# A helical minibinder against a tyrosine recombinase domain

The target is a Tyr recombinase domain-containing protein from Actinomycetes, or possibly one domain of it. The binding site combines the hydrophobic faces of short helices, flanked by arginines, with a pair of strands and a polar loop.

Target sequence: MRDIIEVMLGTATRIGEALAIRQCDVDLAADPPRVSITGTLVVHNGASVFRQEHPKTHESNRVIALPLFAVDVIRGRLELIDPDDDEHLLFFTRNGTPLTPHNVSGE

Starting binder, 89 residues: SLEAQIAALSALLDKLADKFNALADEFDDEQDKLKELKAKLKKNPSEKAEKEVEKQKDKLSKILAEIMDTLDEIFDSQAERERAKKALQ

Folding the sequences together gives this model.
């Protein structure tokens, strides 16, 4: 649980944006290491859970350099995820975070 | 009856969605307070200011745990409702 808090401190993200970070949004091999903020997790009435394909408000997508403590947290999370599942969320629950397919792309 | 179960699960899911959104708003508000406490600590380091920051991180951790538990409850209740719908067919 502290993992998400430490990433948010390092990336200045809202909780919905942090929960929407995907494996493919992270580039730890870059110099400096970075993450793209491209979406937010949304829960509507009827408990439909999906990834909105833009940040929470009118903010543009953004790329943020990662401080070392956030890199360590993210590397540990990535080790738990199938590397072939590019769109797997970085922070997931016991059940994972399966998203409703027809609303996920925002298209 | 299966119809009654589906209706009850749908009502529960509406309440869980409201709970998630309220917790997410609370988390974002408490995160803003943490930013203020960290800025205060950086400006005037002290053991008291460090304890305030750690206490706020503990509060955020508890809210986050509730958020994640609520997401799990949503997924469990959705799965149960889908099973009841299939059994009704």
């Amino acid at each position: 649980m502290r993992d998400i808090i430490e990433v948010m401190l390092g990336t200045a993200t809202r909780i919905g944006e942090a929960l929407a970070i995907r494996q493919c949004d992270v580039d730890l091999a870059a110099d400096p290491p970075r993450v793209s903020i491209t979406g937010t997790l949304v829960v509507h009435n009827g408990a439909s859970v999906f990834r909105q394909e833009h940040p929470k408000t009118h903010e543009s997508n953004r790329v943020i350099a990662l401080p070392l403590f956030a890199v360590d947290v993210i590397r540990g999370r990535l080790e738990l995820i199938d590397p072939d599942d590019d769109e797997h969320l970085l922070f997931f629950t016991r059940n994972g975070t399966p998203l409703t397919p027809h609303n996920v792309s925002g298209e | 009856s299966l119809e009654a179960q589906i209706a009850a699960l749908s009502a529960l899911l509406d309440k869980l969605a409201d709970k998630f959104n309220a917790l997410a708003d609370e988390f974002d508000d408490e995160q803003d307070k943490l930013k203020e406490l960290k800025a205060k600590l950086k400006k005037n380091p002290s053991e008291k200011a460090e304890k305030e920051v750690e206490k706020q991180k503990d509060k955020l951790s508890k809210i986050l745990a509730e958020i994640m538990d609520t997401l799990d409850e949503i997924f469990d209740s959705q799965a149960e409702r889908e099973r009841a719908k299939k059994a009704l067919q």

All structures and binding outcomes here are computational predictions, not assay results.

The binder lays two helices across the site. The first runs from target Val43 and Gly46 to Arg14 and Ile15, while the second passes target Arg2 and Ile5 on its way to the loop around Thr93. Each variant is built on and compared with the reference, the best design up to that point.

## The target's N-terminal helix and Thr93 loop

The first variant is L34Q/L60Q/D72S, and predicted binding holds about level. The binder's leucines rest against target Leu9 and Ile5, which the glutamines only graze. Ser72 gives up the aspartate's hydrogen bonds to target Thr93 and Asn95. New contacts from binder Lys57 to target Leu9 and from binder Leu71 to target Pro98 may compensate. The starting design remains the reference.

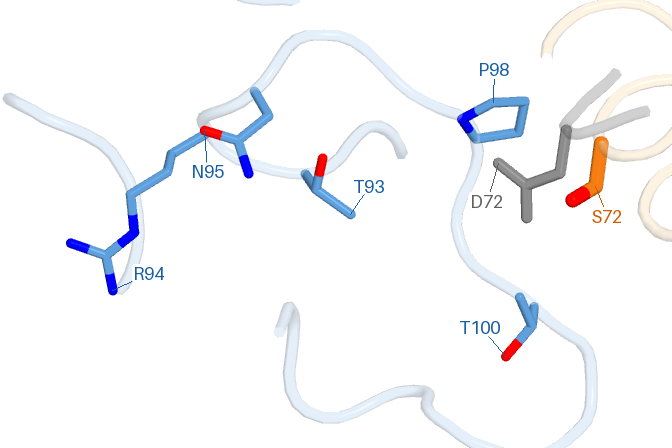
D72S near target Thr93, Arg94 and Asn95, with the old side chain gray, the new one orange and target residues blue. In every panel, a dashed line is a polar contact in that particular model; the text goes by what most predictions agree on, which may be fewer bonds.

With A24Y/K57W/Q78S, the modelled complex seems more loosely bound. Binder Tyr24 reaches target Ile15 and Leu41, and Trp57 spreads over the N-terminal helix, but the lysine's salt bridge to target Glu6 disappears. So do the bonds from binder Gln78 to target Ala47, Asp28 to target Ile15 and Asp58 to target Arg2. The added bulk apparently fails to repay these polar losses, and the variant is dropped.

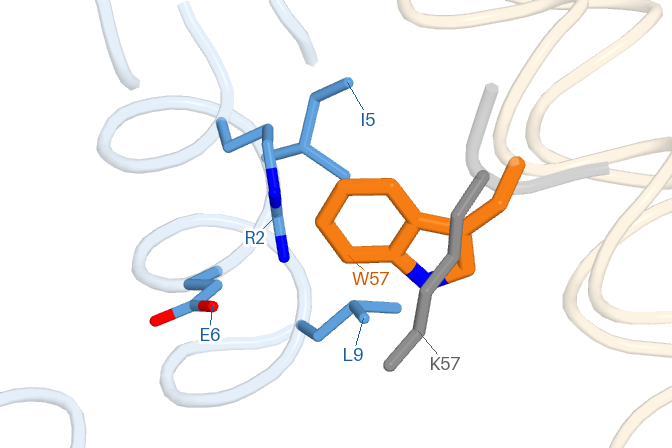
K57W beside target Arg2, Ile5, Glu6 and Leu9.

D14N/K57Y/L64Q renders the binder stickier toward the target in the prediction. Binder Asn14 keeps the hydrogen bond to the target's Gly46 backbone. Tyr57 lies along target Arg2 and Ile5 and, unlike tryptophan, hydrogen-bonds to Glu6. Gln64 retains only target Ile4 among the leucine's partners, while binder Phe20 gains target Leu41. No single substitution can be credited, and all three enter the reference.

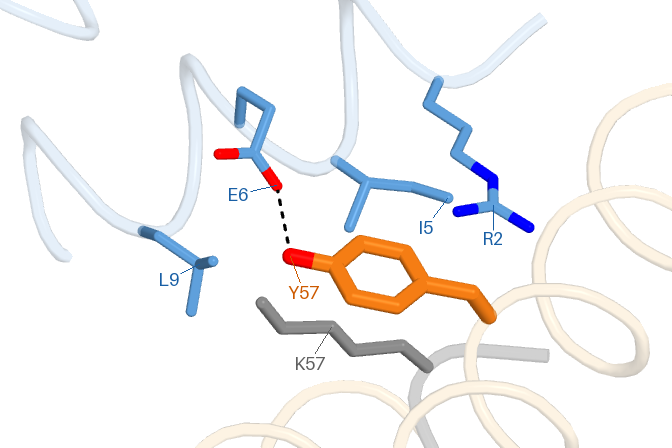
K57Y beside target Arg2, Ile5, Glu6 and Leu9.

D69L/L71R/F75G/D76I is classed as strongly affinity-reducing in the calculation. Binder Leu71 covers target Leu41, Val49 and Thr93, and Phe75 covers Val49 and Leu99. Arginine offers a hydrogen bond to the target's Phe91 backbone instead, and glycine offers no steady contact. Leu69 cannot keep the salt bridge to target Arg94, and Ile76 merely brushes Pro98. Stripping this hydrophobic patch is a likely cost, and the reference stands.

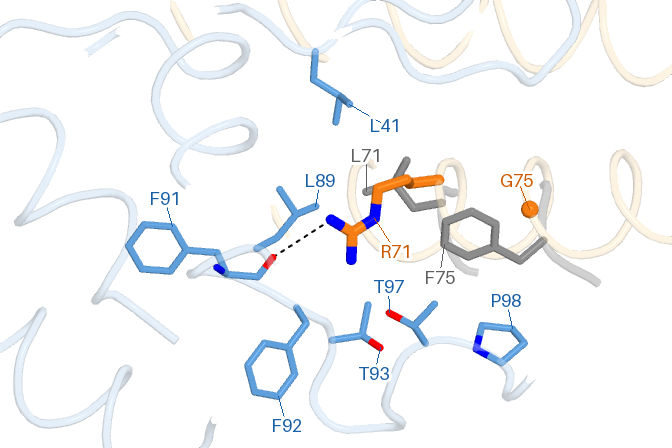
L71R/F75G near target Leu41, Phe91, Thr93 and Pro98.

For Q64F/D72A, predicted binding worsens sharply. Binder Phe64 extends across target Met1, Ile4, Met8 and Ile15, a reasonable setting for an aromatic ring. Ala72, however, touches only target Pro98, where the aspartate hydrogen-bonds to Thr93 and Asn95 and, in this reference, pairs with Arg94. That loss may outweigh the new packing, and the pair is not kept.

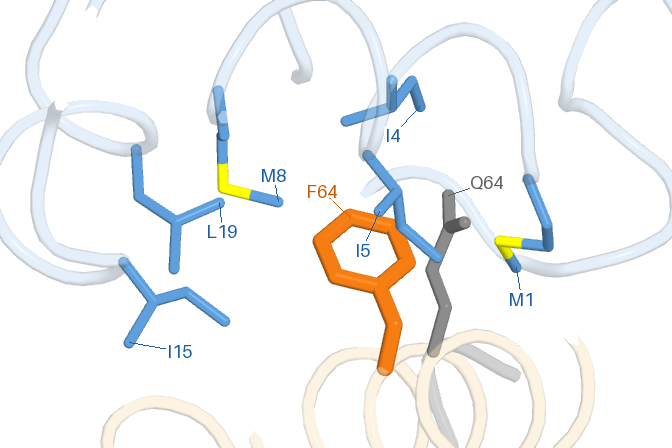
Q64F among target Met1, Ile4, Met8 and Ile15.

With F27Y/K38M/Y57K/Q64F, the computed complex seems more tightly bound. Binder Phe64 now meets target Ile4, Ile15 and Leu19 with Asp72 intact, which casts suspicion on D72A in the preceding variant. Tyr27 stays against target Met8 and Ile15, Met38 gives target Leu9 an uncharged neighbor, and Lys57 restores the salt bridge to target Glu6. Their separate contributions are unresolved, and all four are carried forward.

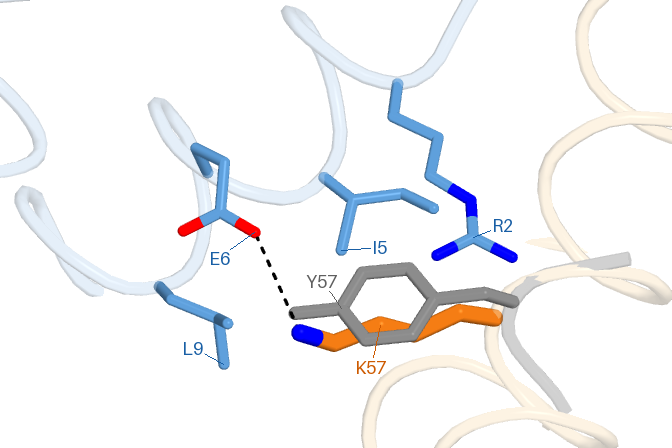
Y57K beside target Arg2, Ile5, Glu6 and Leu9.

## The target's arginines and their surroundings

A24K/D58G/D72S is predicted to leave the binder much less sticky. Binder Lys24 reaches target Ile15 and the Leu41 backbone, but Gly58 abandons the salt bridge to target Arg2 and probably destabilizes its own helix. Ser72 loses its hold on target Thr93 and Arg94. Since D72S was tolerated earlier, its cost may depend on the background, or the other substitutions may dominate. The reference is unchanged.

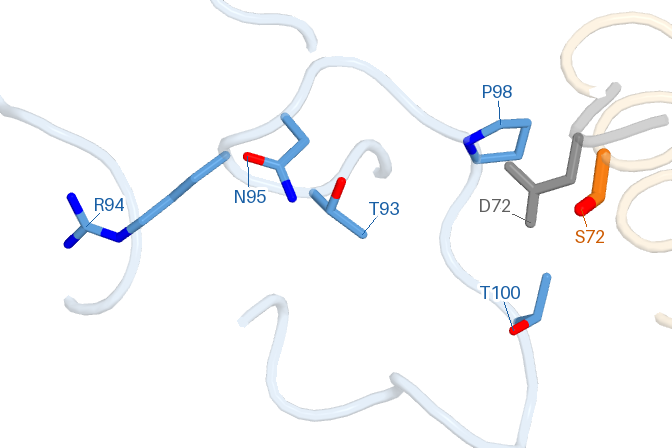
D72S near target Thr93, Arg94, Asn95 and Pro98.

N14Y/D28Q/L71Q also falls in the strongly affinity-reducing class by prediction. Binder Asp28 pairs with target Arg14 and hydrogen-bonds to the Ile15 backbone, whereas Gln28 hardly reaches Ile15. Tyr14 lies against target Asn45 and Gly46 without the former hydrogen bond, and Gln71 leaves target Val49 and Thr93 for Leu99. Any of these changes could matter, and none is retained.

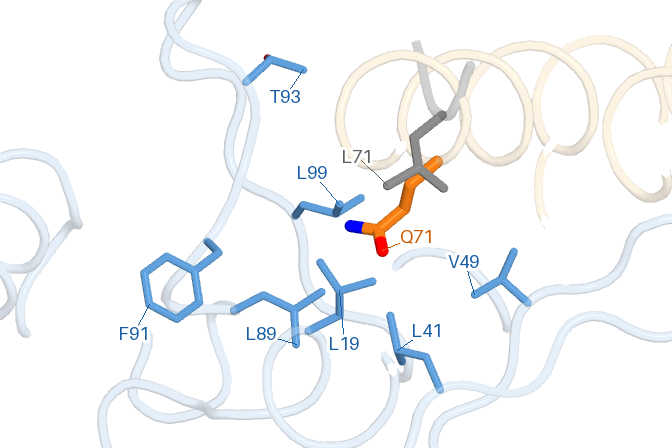
L71Q near target Val49, Thr93 and Leu99.

For Y27F/D32E, computed binding is essentially unchanged. Binder Phe27 meets target Met8 and Ile15 just as the tyrosine does, suggesting that the hydroxyl adds little. Glu32 loses the aspartate's salt bridge to target Arg14, so that pairing appears dispensable. The reference keeps Tyr27 and Asp32.

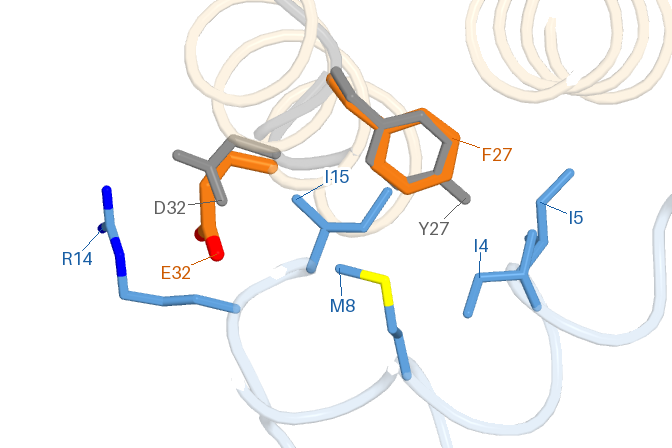
Y27F/D32E near target Met8, Arg14 and Ile15.

With F20I/D28Q, the modelled complex seems far more loosely bound. Binder Ile20 still touches target Val43, and Gln28 this time preserves the hydrogen bond to the target's Ile15 backbone. The neutral amide cannot form a salt bridge with target Arg14, however, and binder Asp32 loses its own as well. Missing charge is a plausible cause, though the smaller residue at 20 may contribute. The variant is set aside.

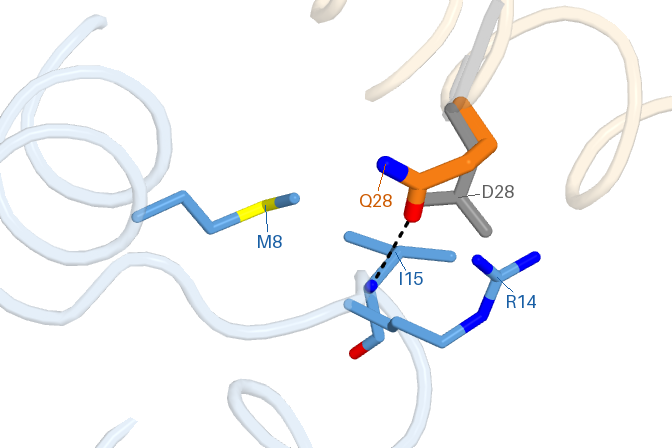
D28Q beside target Met8, Arg14 and Ile15.

## The edges of the site and the hydrophobic center

E73D/Q78N makes the binder stickier in the model. Neither acid at binder position 73 contacts the target steadily, and Asn78 trades a hydrogen bond to the target's Ala47 backbone for a glancing contact with Thr100. These changes do not explain the gain. It may be indirect, since binder Asp72 acquires a hydrogen bond to the target's Arg94 backbone, and binder Arg81 one to that of Gly46. This variant becomes the reference.

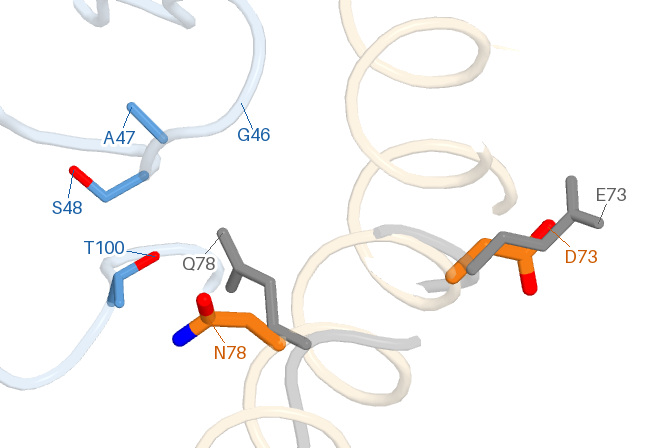
Q78N/E73D with target Gly46, Ala47, Ser48 and Thr100.

N14K/L34D/F64M is classed as strongly affinity-reducing by prediction, and it is discarded. No reliable binding arrangement emerges, so its contacts are unknown. In the reference, binder Asn14 bonds to target Gly46, Leu34 sits near target Ile5 and Leu9, and Phe64 covers target Ile4, Ile15 and Leu19. Placing a charge at 34 beside nonpolar residues, or removing the ring at 64, could be responsible.

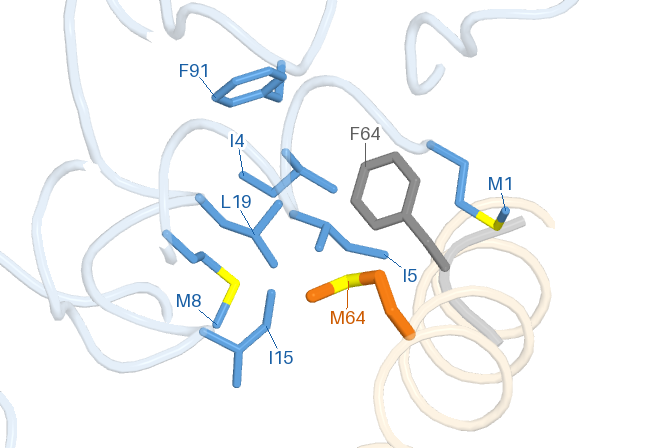
F64M among target Ile4, Met8, Ile15 and Leu19.

For F20R/Q31D/D58S/I74G, predicted binding deteriorates greatly. The model cannot place this binder with confidence either. The substitutions remove binder Phe20 from target Leu41 and Val43, Gln31 from its hydrogen bond to the target's Ile5 backbone, and Asp58 from target Arg2. Gly74 may also weaken the second helix. The causes cannot be separated, and the reference stands.

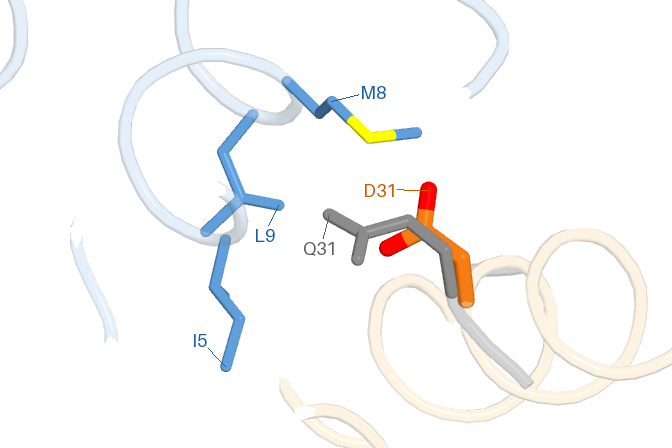
Q31D near target Ile5, Met8 and Leu9, with the variant laid onto the earlier design's pose.

With D76P/K86L, the computed complex seems much more loosely bound. Binder Pro76 touches target Asn95 but loses the aspartate's hydrogen bond to it, and binder Asp72 loses its bond to that side chain too. Leu86 gives up only faint contacts with target Gly106 and Glu107. Proline, lacking a backbone NH, probably disturbs the helix where it faces the loop. Neither substitution is kept.

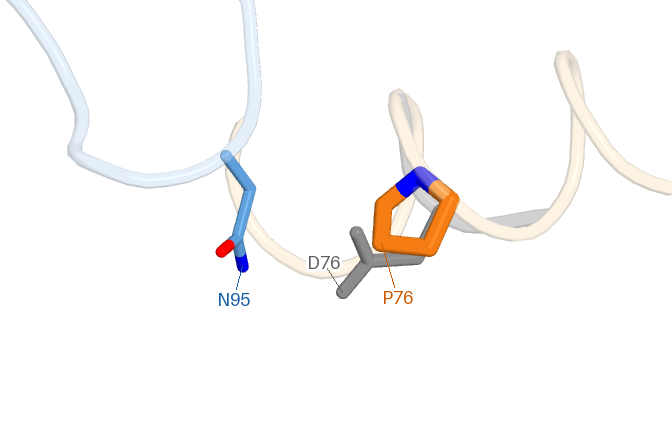
D76P beside target Asn95.

A17R/L60H/D76N is expected to make the binder far less sticky, and it is not adopted. Its position on the target is too uncertain to assign contacts. In the reference, binder Ala17 lies against target Asn45, Leu60 against target Ile5, and Asp76 bonds to target Asn95. Because glutamine was tolerated at 60, crowding by Arg17 or the lost charge at 76 deserves at least equal suspicion.

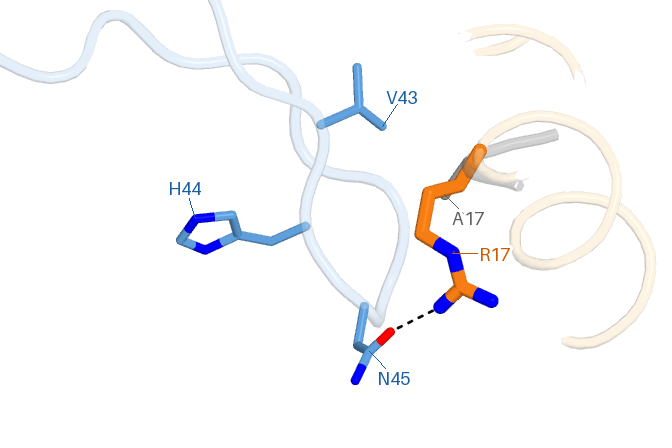
A17R near target Val43, His44 and Asn45.

D28N/E47K is strongly affinity-reducing in the prediction, so the reference stays. Binder position 47 makes no steady target contact with either side chain. Asn28 preserves the aspartate's shape and its hydrogen bond to the target's Ile15 backbone, but not the salt bridge to Arg14. Together with both D28Q variants, this points to a need for negative charge at 28, although an indirect effect of Lys47 remains possible.

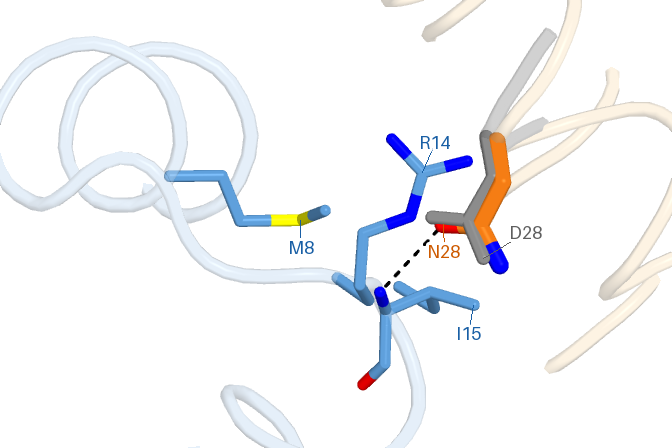
D28N beside target Met8, Arg14 and Ile15.

For N14Q/F20V/L34V/F64R, modelled binding worsens steeply, and the variant is dropped. The binder adopts a different pose. Its Gln14 and Val34 make no steady contact, Val20 meets target Leu9 instead of Leu41 and Val43, and Arg64 meets target Met1 instead of Ile4, Ile15 and Leu19. Losing both aromatic rings, with a charge introduced at a hydrophobic site, plausibly unseats it.

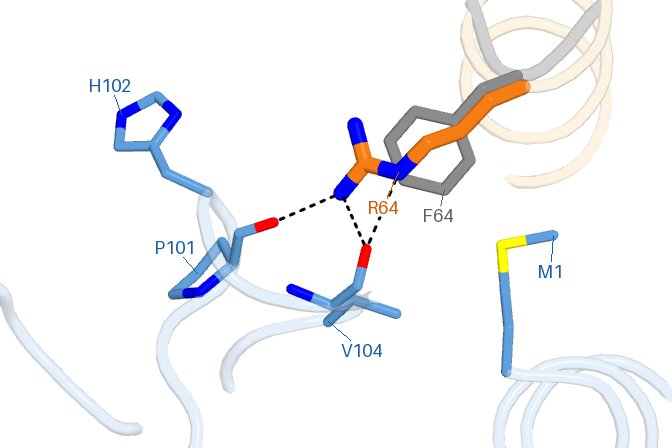
F64R with target Met1, Pro101, His102 and Val104, the old binder laid onto the new pose.

With N14Q/N21Q/K35A/D72K, the predicted complex seems more loosely bound. The longer amides at binder positions 14 and 21 lose their hydrogen bonds to the backbones of target Gly46 and Val43. Lys72 touches target Pro98 in place of the aspartate's network with Thr93, Arg94 and Asn95. Ala35 removes a positive charge near target Arg14, but any relief appears insufficient. The reference is retained.

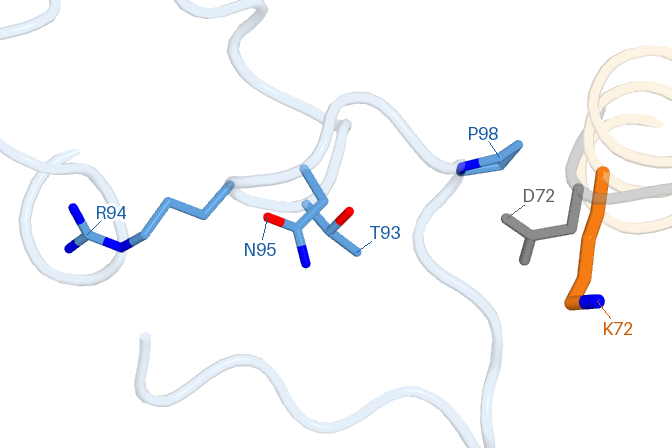
D72K near target Thr93, Arg94, Asn95 and Pro98.

## The interface as a whole

The best design is the E73D/Q78N variant, which differs from the start by D14N/F27Y/K38M/L64F/E73D/Q78N. Its predicted binding is far better than the starting design's, and its interface is modelled with confidence.

Final binder: SLEAQIAALSALLNKLADKFNALADEYDDEQDKLKELMAKLKKNPSEKAEKEVEKQKDKLSKIFAEIMDTLDDIFDSNAERERAKKALQ

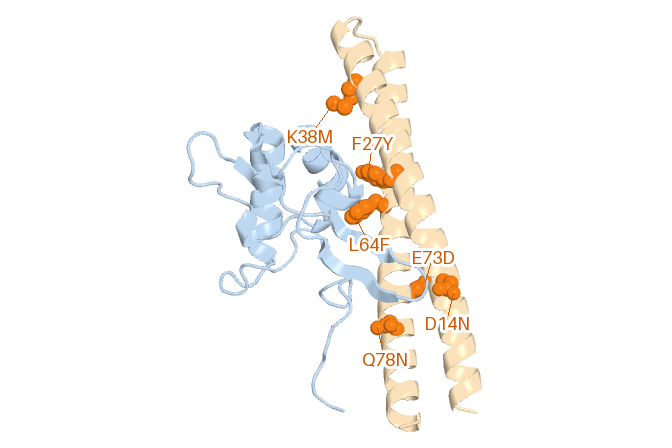
The whole final complex, with the target pale blue, the binder pale orange and side chains that differ from the start as orange spheres.

The predictions favor a hydrophobic center bordered by well-placed acids, though substitutions came in groups and individual roles remain inferences. The clearest preference is for binder Asp28 against target Arg14, where neutral amides always accompany a large predicted loss. Binder Asp72 and Asp76 suit the target loop from Thr93 to Asn95, with Asp72 seeming more important in the later designs, and Asp58 complements target Arg2.

Aromatic residues are favored at binder position 20, over target Leu41 and Val43, and at 27, over Met8 and Ile15, where phenylalanine and tyrosine both serve. Phenylalanine at 64 fits target Ile4, Ile15 and Leu19, although glutamine there also appears in an improved design. Binder Leu71 and Phe75 supply nonpolar cover between the target's strands and loop. Short asparagines at 14 and 21 reach the target backbone, and lysine or tyrosine at 57 can engage target Glu6.

The predictions argue against neutralizing Asp28, putting charges at binder positions 20, 34, 64 or 71, introducing glycine or proline into the second helix, and adding bulk at the expense of existing polar bonds.